# Designing a minibinder against a Sphingomonas DUF1579 domain-containing protein

The target is a DUF1579 domain-containing protein from Sphingomonas.

Target sequence: MNDAASDNLTGSWSGIFNYPDGSPSTAFDATLQDAGGIIVGETIEPGDDLPNVSTTFHAWLEGRHDGDNVHFVKCYDDASRADYTVAYSGSVKGDGTEIAGIWDIPGIWSGTFIMFRQVGHAASIESEIAETVR

Starting binder: MTKKELQQAWGIVDKYSSNKEVTVEDLYEKLKKEKPEIYEKLKGYKFESAKDMHSKLIEMIKEAQ

Predicted complex (target, then binder):
């Protein structure tokens, strides 16, 4: 695992985002692809269930990072959430294993988020290679 | 209604919005259970559908600034 100034963020991430009114956090999973700081990806998060119906929300991510500063926009592909996008601004921490910051839905409200990935247990044993992986 | 109250209402409506069978009455039941004071203020409004409720709450939040 490289801990250089520009960690590659490609991988599977898990996170939560928090609401400004103290409502229970929403968990999500994300898959990111980071090519030279250009980020694309997708997320899945639970919707709330009604009897006999199980729901999830899928969204696309696009953005970039510059060193530790990360910015991406999330757009849900569900018609019920097509009226807004979510702007994420955060920082890479934990030697590339954590991104934390603020989500904002312009004109509506904002809150905090954090997301993590686990590097393989073996990968933490030895200093690893290379630098910018895309 | 205050901006914060509208945001809380919208958050609940948005949370349940993925189910295309959801109705305004279903959303009122969720509001009544989770945020009863907001439900009491909002129940006097007319919404044509769950999607209409979702969209109009956004407009109301923006106007409440």
């Amino acid at each position: 695992m490289n801990d250089a100034a520009s960690d590659n963020l490609t991988g599977s991430w898990s996170g939560i985002f928090n609401y400004p009114d103290g409502s229970p956090s929403t968990a999500f999973d994300a898959t990111l692809q980071d090519a030279g700081g250009i980020i694309v990806g997708e997320t899945i998060e639970p919707g709330d269930d009604l009897p006999n119906v199980s729901t999830t929300f899928h969204a696309w991510l696009e953005g970039r990072h510059d060193g530790d500063n990360v910015h991406f926009v999330k757009c849900y592909d569900d018609a019920s959430r097509a009226d807004y996008t979510v702007a994420y601004s955060g920082s890479v921490k934990g030697d590339g294993t954590e991104i934390a910051g603020i989500w904002d839905i312009p004109g509506i409200w904002s809150g905090t988020f954090i997301m993590f990935r686990q590097v393989g247990h073996a990968a933490s044993i030895e200093s690893e290679i290379a630098e910018t992986v895309r | 209604m205050t901006k914060k109250e509208l945001q809380q209402a919208w958050g609940i409506v948005d949370k349940y919005s993925s189910n295309k069978e959801v109705t305004v009455e279903d959303l009122y039941e969720k509001l009544k259970k989770e945020k009863p004071e907001i439900y009491e203020k909002l129940k006097g409004y007319k919404f044509e559908s769950a999607k209409d409720m979702h969209s109009k709450l956004i407009e109301m939040i923006k106007e409440a600034q």

Every structure here is computed rather than measured, so whatever is said about binding is a prediction.

## Helix 1 and the adjoining loop

The first mutant combines Q7L, D14I, S17F and S18F, and predicted binding is much weaker. In the starting binder, Gln7 hydrogen-bonds to the backbone of target Ile108, Asp14 forms a salt bridge with target Arg81, Ser17 hydrogen-bonds to target Ser80, and Ser18 rests against target Phe57. The mutant has no reliable pose, plausibly because hydrophobic side chains cannot supply those polar bonds.

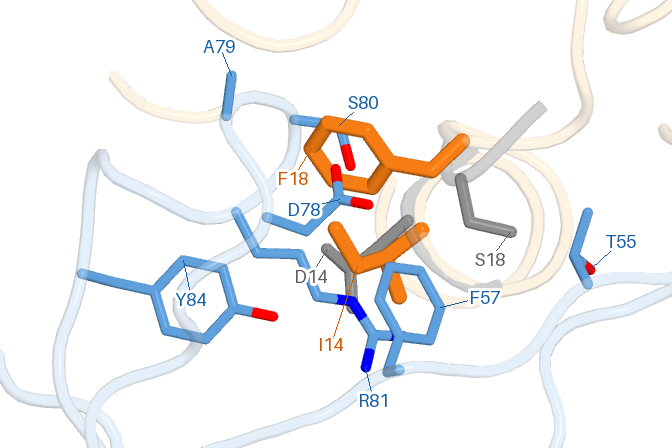
D14I and S18F, overlaid on the earlier pose near target Phe57, Ser80, Arg81 and Tyr84, with old side chains gray, new ones orange and target residues blue. In every panel, a dashed line is a polar contact in that particular model; the text goes by what most predictions agree on, which may be fewer bonds.

Q8R, W10I, V22Y and K62L together are predicted to be severely damaging. Binder Trp10, in helix 1, lies against a hydrophobic patch formed by target Tyr84, Ile105, Ile108 and Trp109, while binder Gln8, Val22 and Lys62 touch target Asp21, Leu50 and Gly107, respectively. Shrinking the tryptophan is a likely cause, but the complex is too uncertain to show it.

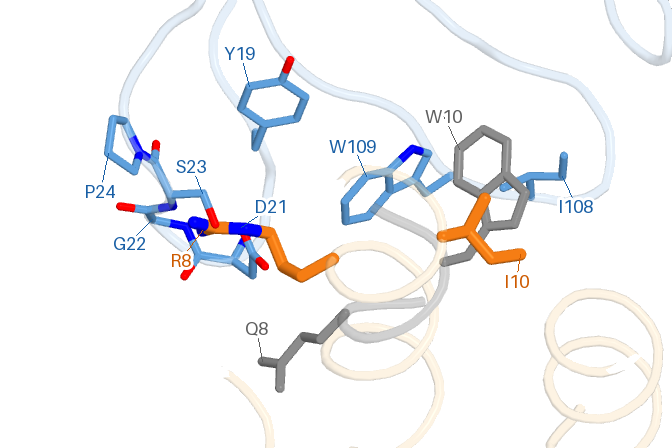
W10I and Q8R, overlaid on the earlier pose near target Asp21, Ile108 and Trp109.

With K15Y and I61M, predicted binding is far weaker. Binder Lys15 touches target Asp48 and shares a backbone hydrogen bond with it, and Ile61 in helix 4 meets target Ile108. No dependable pose emerges, and the original contacts do not reveal which mutation is responsible.

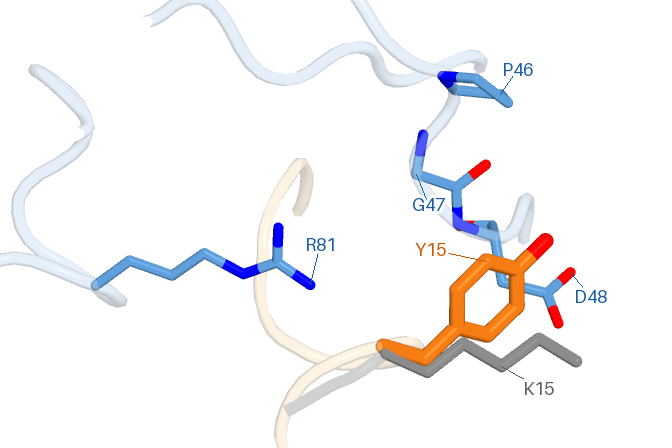
K15Y, overlaid on the earlier pose near target Gly47, Asp48 and Arg81.

## Helix 4 and the target's loops

I58M, in helix 4, is predicted to be advantageous. Binder Ile58 touches only target Ile108, whereas methionine also reaches Asp83 and Tyr84. Its longer, flexible chain probably fits the edge of the hydrophobic patch better. Binder Lys62 gains contact with target Ile108, although the binder's loop loses some contact with target Leu50 and Val53. This mutant becomes the current lead.

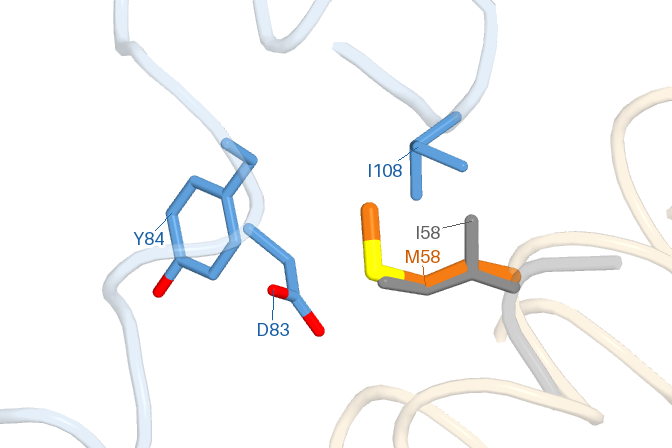
I58M beside target Asp83, Tyr84 and Ile108.

Adding K3A, Q8M, S18G and K51Y makes predicted binding stronger. Binder position 3 loses a marginal contact, and Met8 stays against target Asp21. Gly18 gives up the serine's hydrogen bonds to target Asp48 and Thr55 and only grazes the surface. In helix 4, Tyr51 hydrogen-bonds to target Asp83, replacing the lysine's salt bridge there and its bond to the Ala79 backbone.

Meanwhile, binder Tyr16 and Val22 gain contact with target Leu50, and binder Asn19 with target Val53. Glycine may let the loop settle differently, but no mutation can be credited alone. All four enter the current lead.

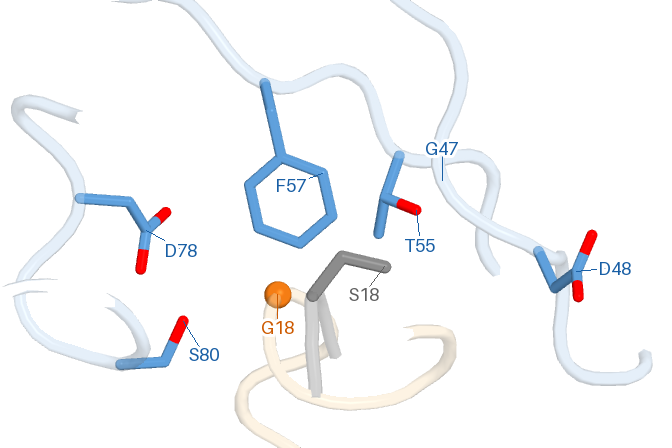
S18G near target Asp48, Thr55, Phe57 and Ser80.

The combination of Q7A, S17A, K30R and I61M is predicted to be very damaging. The alanines cannot make the side-chain hydrogen bonds from binder Gln7 and Ser17 to target Ile108 and Ser80. Binder Lys30 only brushes the target, while Ile61 lies against target Ile108. The lost bonds are a reasonable suspect, though the mutant cannot be placed with confidence.

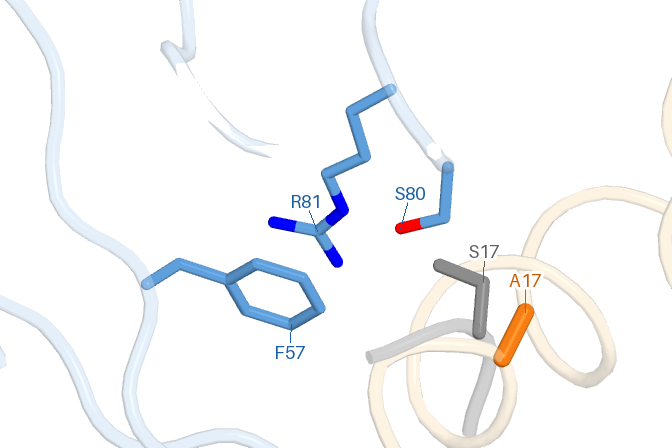
S17A, overlaid on the earlier pose near target Phe57, Ser80 and Arg81.

M8S with Y16L gives stronger predicted binding. Binder Ser8 hydrogen-bonds to target Asp21, a natural match for a carboxylate that methionine merely touched. Leu16 keeps the tyrosine's contacts with target Asp48 and Leu50 but drops Asp49. Binder Lys30 in helix 2 gains a salt bridge with target Asp48, although binder Glu34 also brings a like charge close, and binder Asn19 and Val22 leave target Leu50. The new polar bonds may outweigh these costs. Both mutations join the current lead.

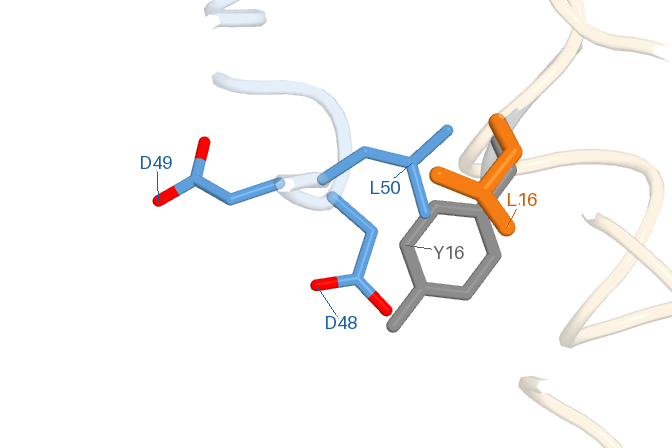
Y16L beside target Asp48, Asp49 and Leu50.

## The surface around target Tyr84

Predicted binding becomes much weaker with Q7N and D14W. Asparagine is shorter than binder Gln7 and may not reach the target Ile108 backbone. Tryptophan lacks the carboxylate with which binder Asp14 engages target Arg81 and Tyr84. Either could explain why no trustworthy pose is found.

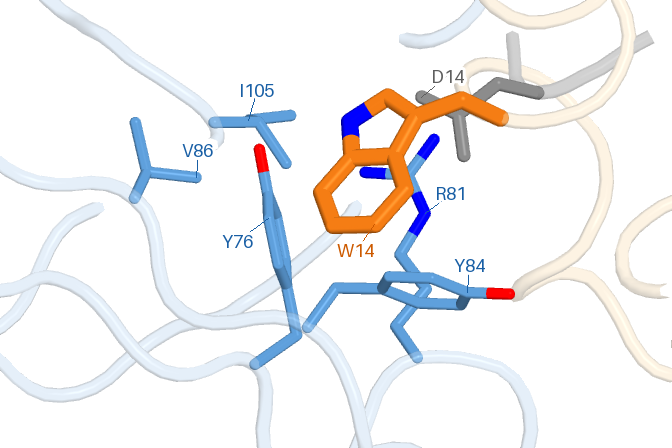
D14W near target Arg81, Tyr84 and Ile105.

W10D alone is predicted to be highly damaging. It replaces the binder's broad ring against target Tyr84, Ile105, Ile108 and Trp109 with a small charged group, and the complex becomes uncertain. Aspartate presumably covers little of this patch and is costly to remove from water.

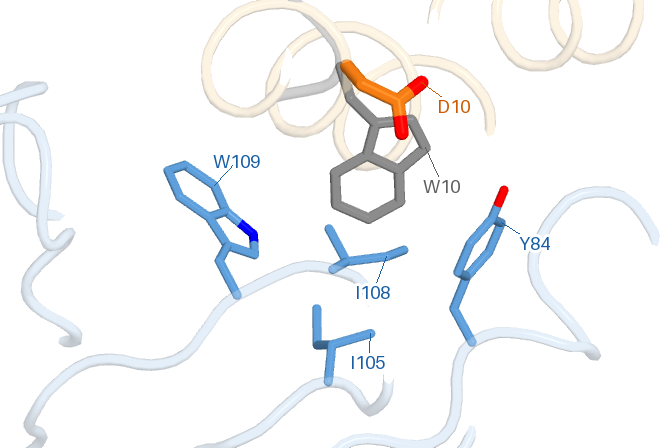
W10D beside target Tyr84, Ile105, Ile108 and Trp109.

## The edges of the interface

For L16W, S17Y, K35H and K62Y, predicted binding is far weaker. Binder Trp16 keeps leucine's contacts and adds a hydrogen bond to target Asp48. Tyr17 trades serine's bonds to target Ser80 for contacts with Ser80 and Arg81, including bonds to their backbone. His35 loses a faint contact, and Tyr62 keeps lysine's partners. Elsewhere, binder Lys30 loses its salt bridge and binder Met58 leaves target Tyr84. Those losses may matter, but the contacts do not clearly explain so large a drop.

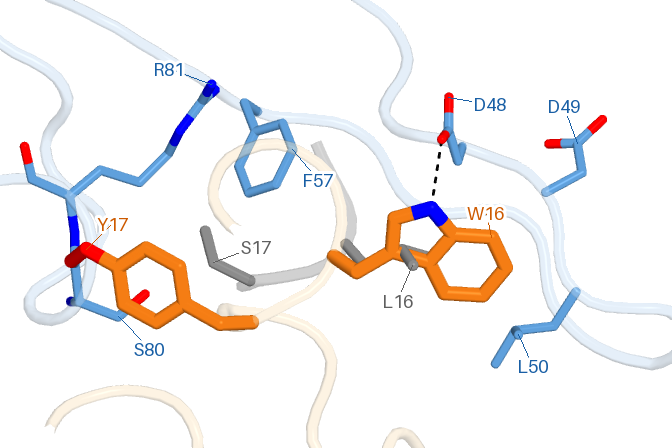
S17Y and L16W near target Asp48, Leu50, Ser80 and Arg81.

K15L is predicted to be tolerated, with essentially no change in binding. Leucine loses the lysine's contact with target Tyr19 but keeps the hydrogen bond to target Asp48. That bond joins two backbones, which probably explains why this swap costs little. The current lead retains Lys15.

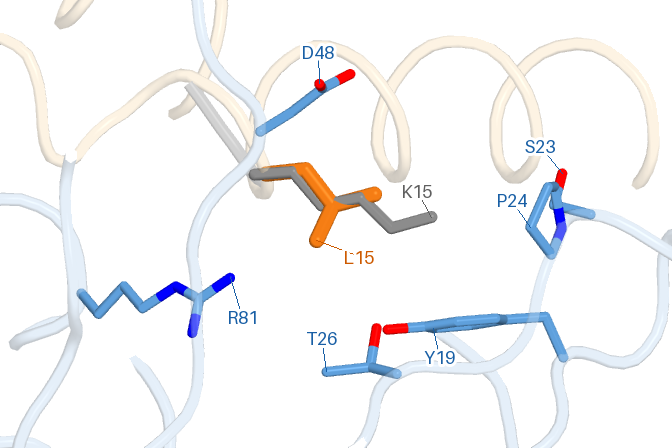
K15L near target Tyr19, Asp48 and Arg81.

Together, Q7L, G18A, N19H and M58Q are predicted to be strongly damaging. Leu7 cannot make the binder's side-chain bond to the target Ile108 backbone, and Gln58 puts a polar group where methionine meets target Tyr84 and Ile108. In the binder's loop, Ala18 restricts the backbone more than glycine, and His19 enlarges a residue touching target Val53. Without a credible pose, these effects cannot be separated.

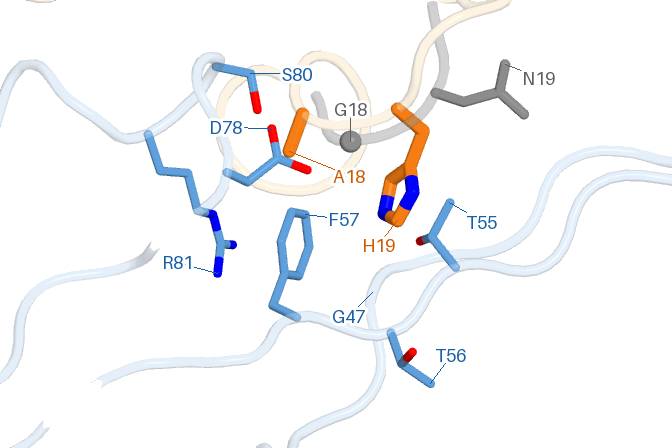
N19H and G18A, overlaid on the earlier pose near target Thr55, Phe57 and Ser80.

## Target Tyr84, Ile108 and Arg81

The mutant carrying W10F, K35H, H54Y and I61Y has much weaker predicted binding. Binder Lys35 scarcely reaches the target, but the other positions share the hydrophobic patch: Trp10 spans it, His54 meets target Tyr84 and Ile61 meets target Ile108. A smaller ring at position 10 with larger neighbors may spoil the fit, though the pose is too uncertain to tell.

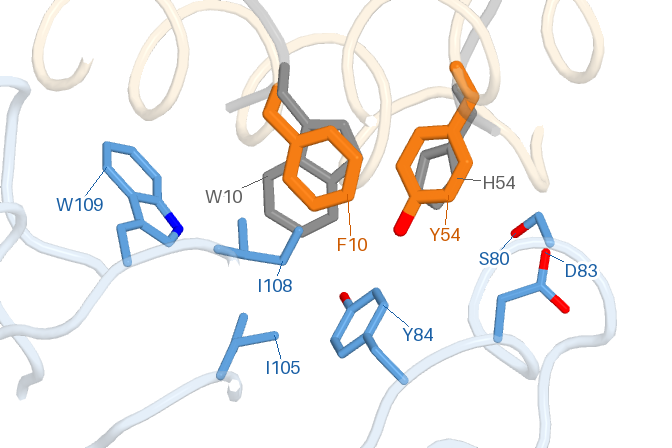
W10F and H54Y, overlaid on the earlier pose near target Tyr84, Ile105, Ile108 and Trp109.

Pairing D14Y with I61L is predicted to be severely damaging. Tyrosine cannot form the salt bridge from binder Asp14 to target Arg81, and leucine reshapes the side chain that faces target Ile108. The missing charge seems the likelier cause, but no reliable complex is available to check.

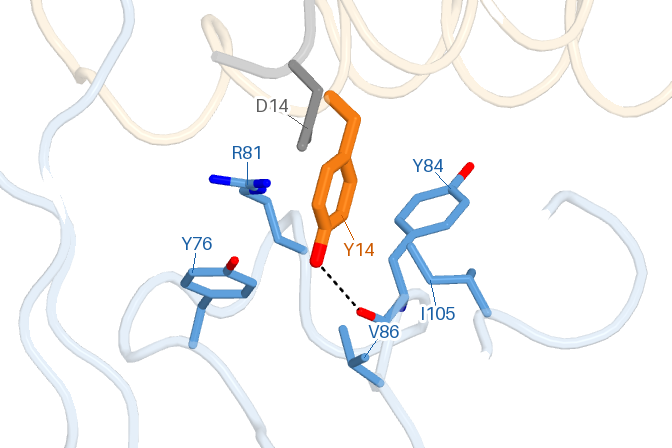
D14Y near target Arg81, Tyr84 and Ile105.

D14M and G18D leave predicted binding far weaker. Binder Met14 keeps the backbone hydrogen bond to target Arg81 and touches target Tyr19, but loses the salt bridge and its hold on target Tyr84. Binder Asp18 bonds to the backbone of target Ser80, which glycine only skimmed, while binder Ser17 loses its bonds to that residue. The new contacts apparently fail to replace the old polar network.

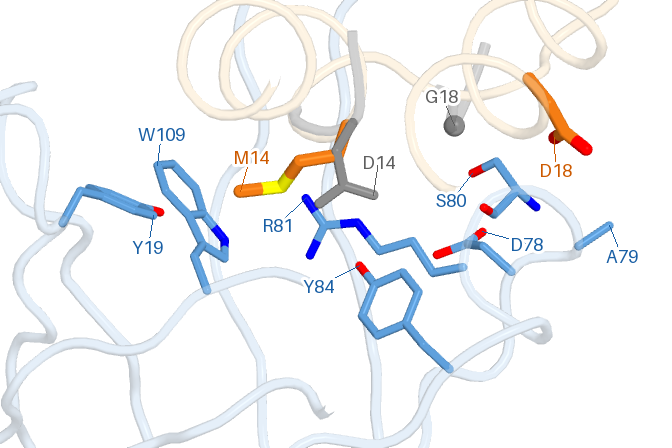
D14M and G18D near target Tyr19, Ser80, Arg81 and Tyr84.

Q7L with S17D is predicted to be very damaging. Leucine removes the binder's side-chain bond to target Ile108. Aspartate replaces the hydroxyl facing target Ser80 with a charge that cannot donate a hydrogen bond. Both changes may contribute, and the binder has no convincing placement.

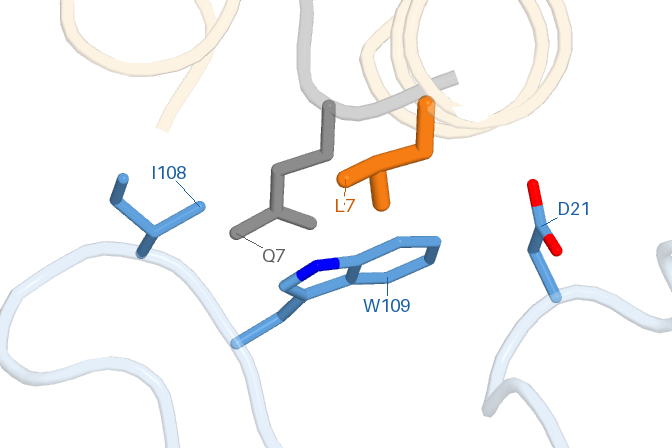
Q7L near target Asp21, Ile108 and Trp109.

Predicted binding is weaker with D14S and N19H. Binder Ser14 retains the backbone bond to target Arg81 but loses the salt bridge and the contacts with target Tyr84. His19 touches target Val53 just as asparagine does, and binder Ser17 loses its side-chain bond to target Ser80. Small and large replacements for Asp14 have now accompanied weaker predictions, suggesting that its carboxylate matters, although each came with another mutation.

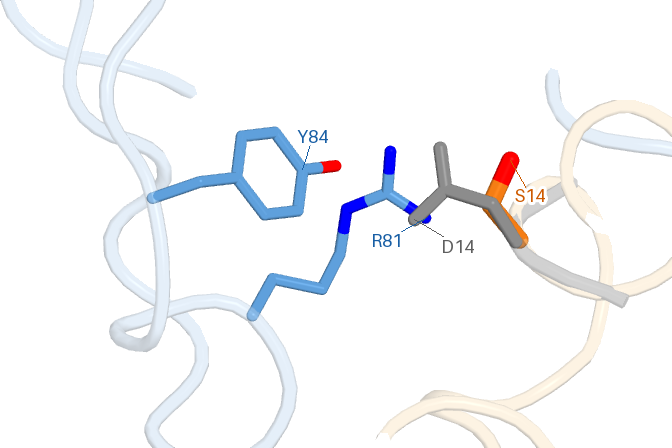
D14S beside target Arg81 and Tyr84.

## Target Asp21 and Trp109

S8R and M58Y are together predicted to be highly damaging. Binder Arg8 replaces serine's hydrogen bond to target Asp21 with a salt bridge and also bonds to target Ser23. However, Tyr58 keeps only target Ile108, losing methionine's contact with Tyr84. Binder Trp10 also parts from target Trp109, and binder Lys62 from target Ile108. A new salt bridge apparently cannot make up for poorer hydrophobic packing.

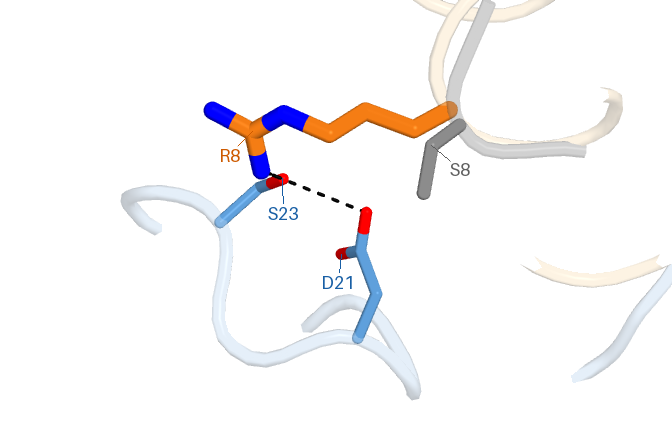
S8R beside target Asp21 and Ser23.

On its own, W10I makes predicted binding much weaker. Isoleucine is hydrophobic, but probably too small to span target Tyr84, Ile105, Ile108 and Trp109 as the binder's tryptophan does, and no dependable pose results. Taken with W10D, this suggests that size and shape matter here as well as hydrophobicity.

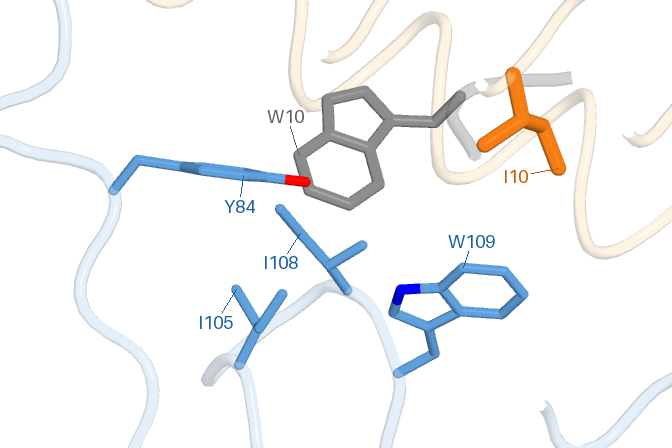
W10I beside target Tyr84, Ile105, Ile108 and Trp109.

## What the target asks of a binder

The best design carries K3A, Q8S, Y16L, S18G, K51Y and I58M. Its modelled interface is confident, and its predicted binding is far stronger than that of the starting binder.

Final binder: MTAKELQSAWGIVDKLSGNKEVTVEDLYEKLKKEKPEIYEKLKGYKFESAYDMHSKLMEMIKEAQ

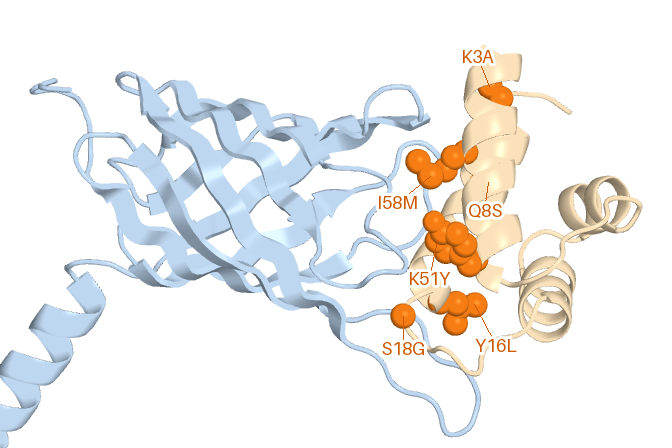
The final complex, with the target pale blue, the binder pale orange and side chains that differ from the start as orange spheres.

The predictions favor covering target Tyr84, Ile105, Ile108 and Trp109 with tryptophan at binder position 10, supported by a flexible methionine at 58. These preferences rest on single mutations. Binder His54 and Ile61 complete the packing.

Around this patch, the predictions favor matched polar groups, on evidence from combined mutations. Binder Asp14 pairs with target Arg81 and Tyr84, binder Gln7 with the target Ile108 backbone, and binder Ser17 with target Ser80. The best design also sets Ser8 against target Asp21, Tyr51 against target Asp83, and Leu16 and Lys30 against the target's Asp48 loop, with glycine at 18. Binder position 15 bonds through its backbone and accepts leucine as well as lysine.

The predictions argue against shrinking Trp10, removing the charge of Asp14, or giving up the hydrogen bonds of Gln7 and Ser17. They also discourage adding bulk or new bonds at the edges when the packing against target Tyr84 and Ile108 suffers for it.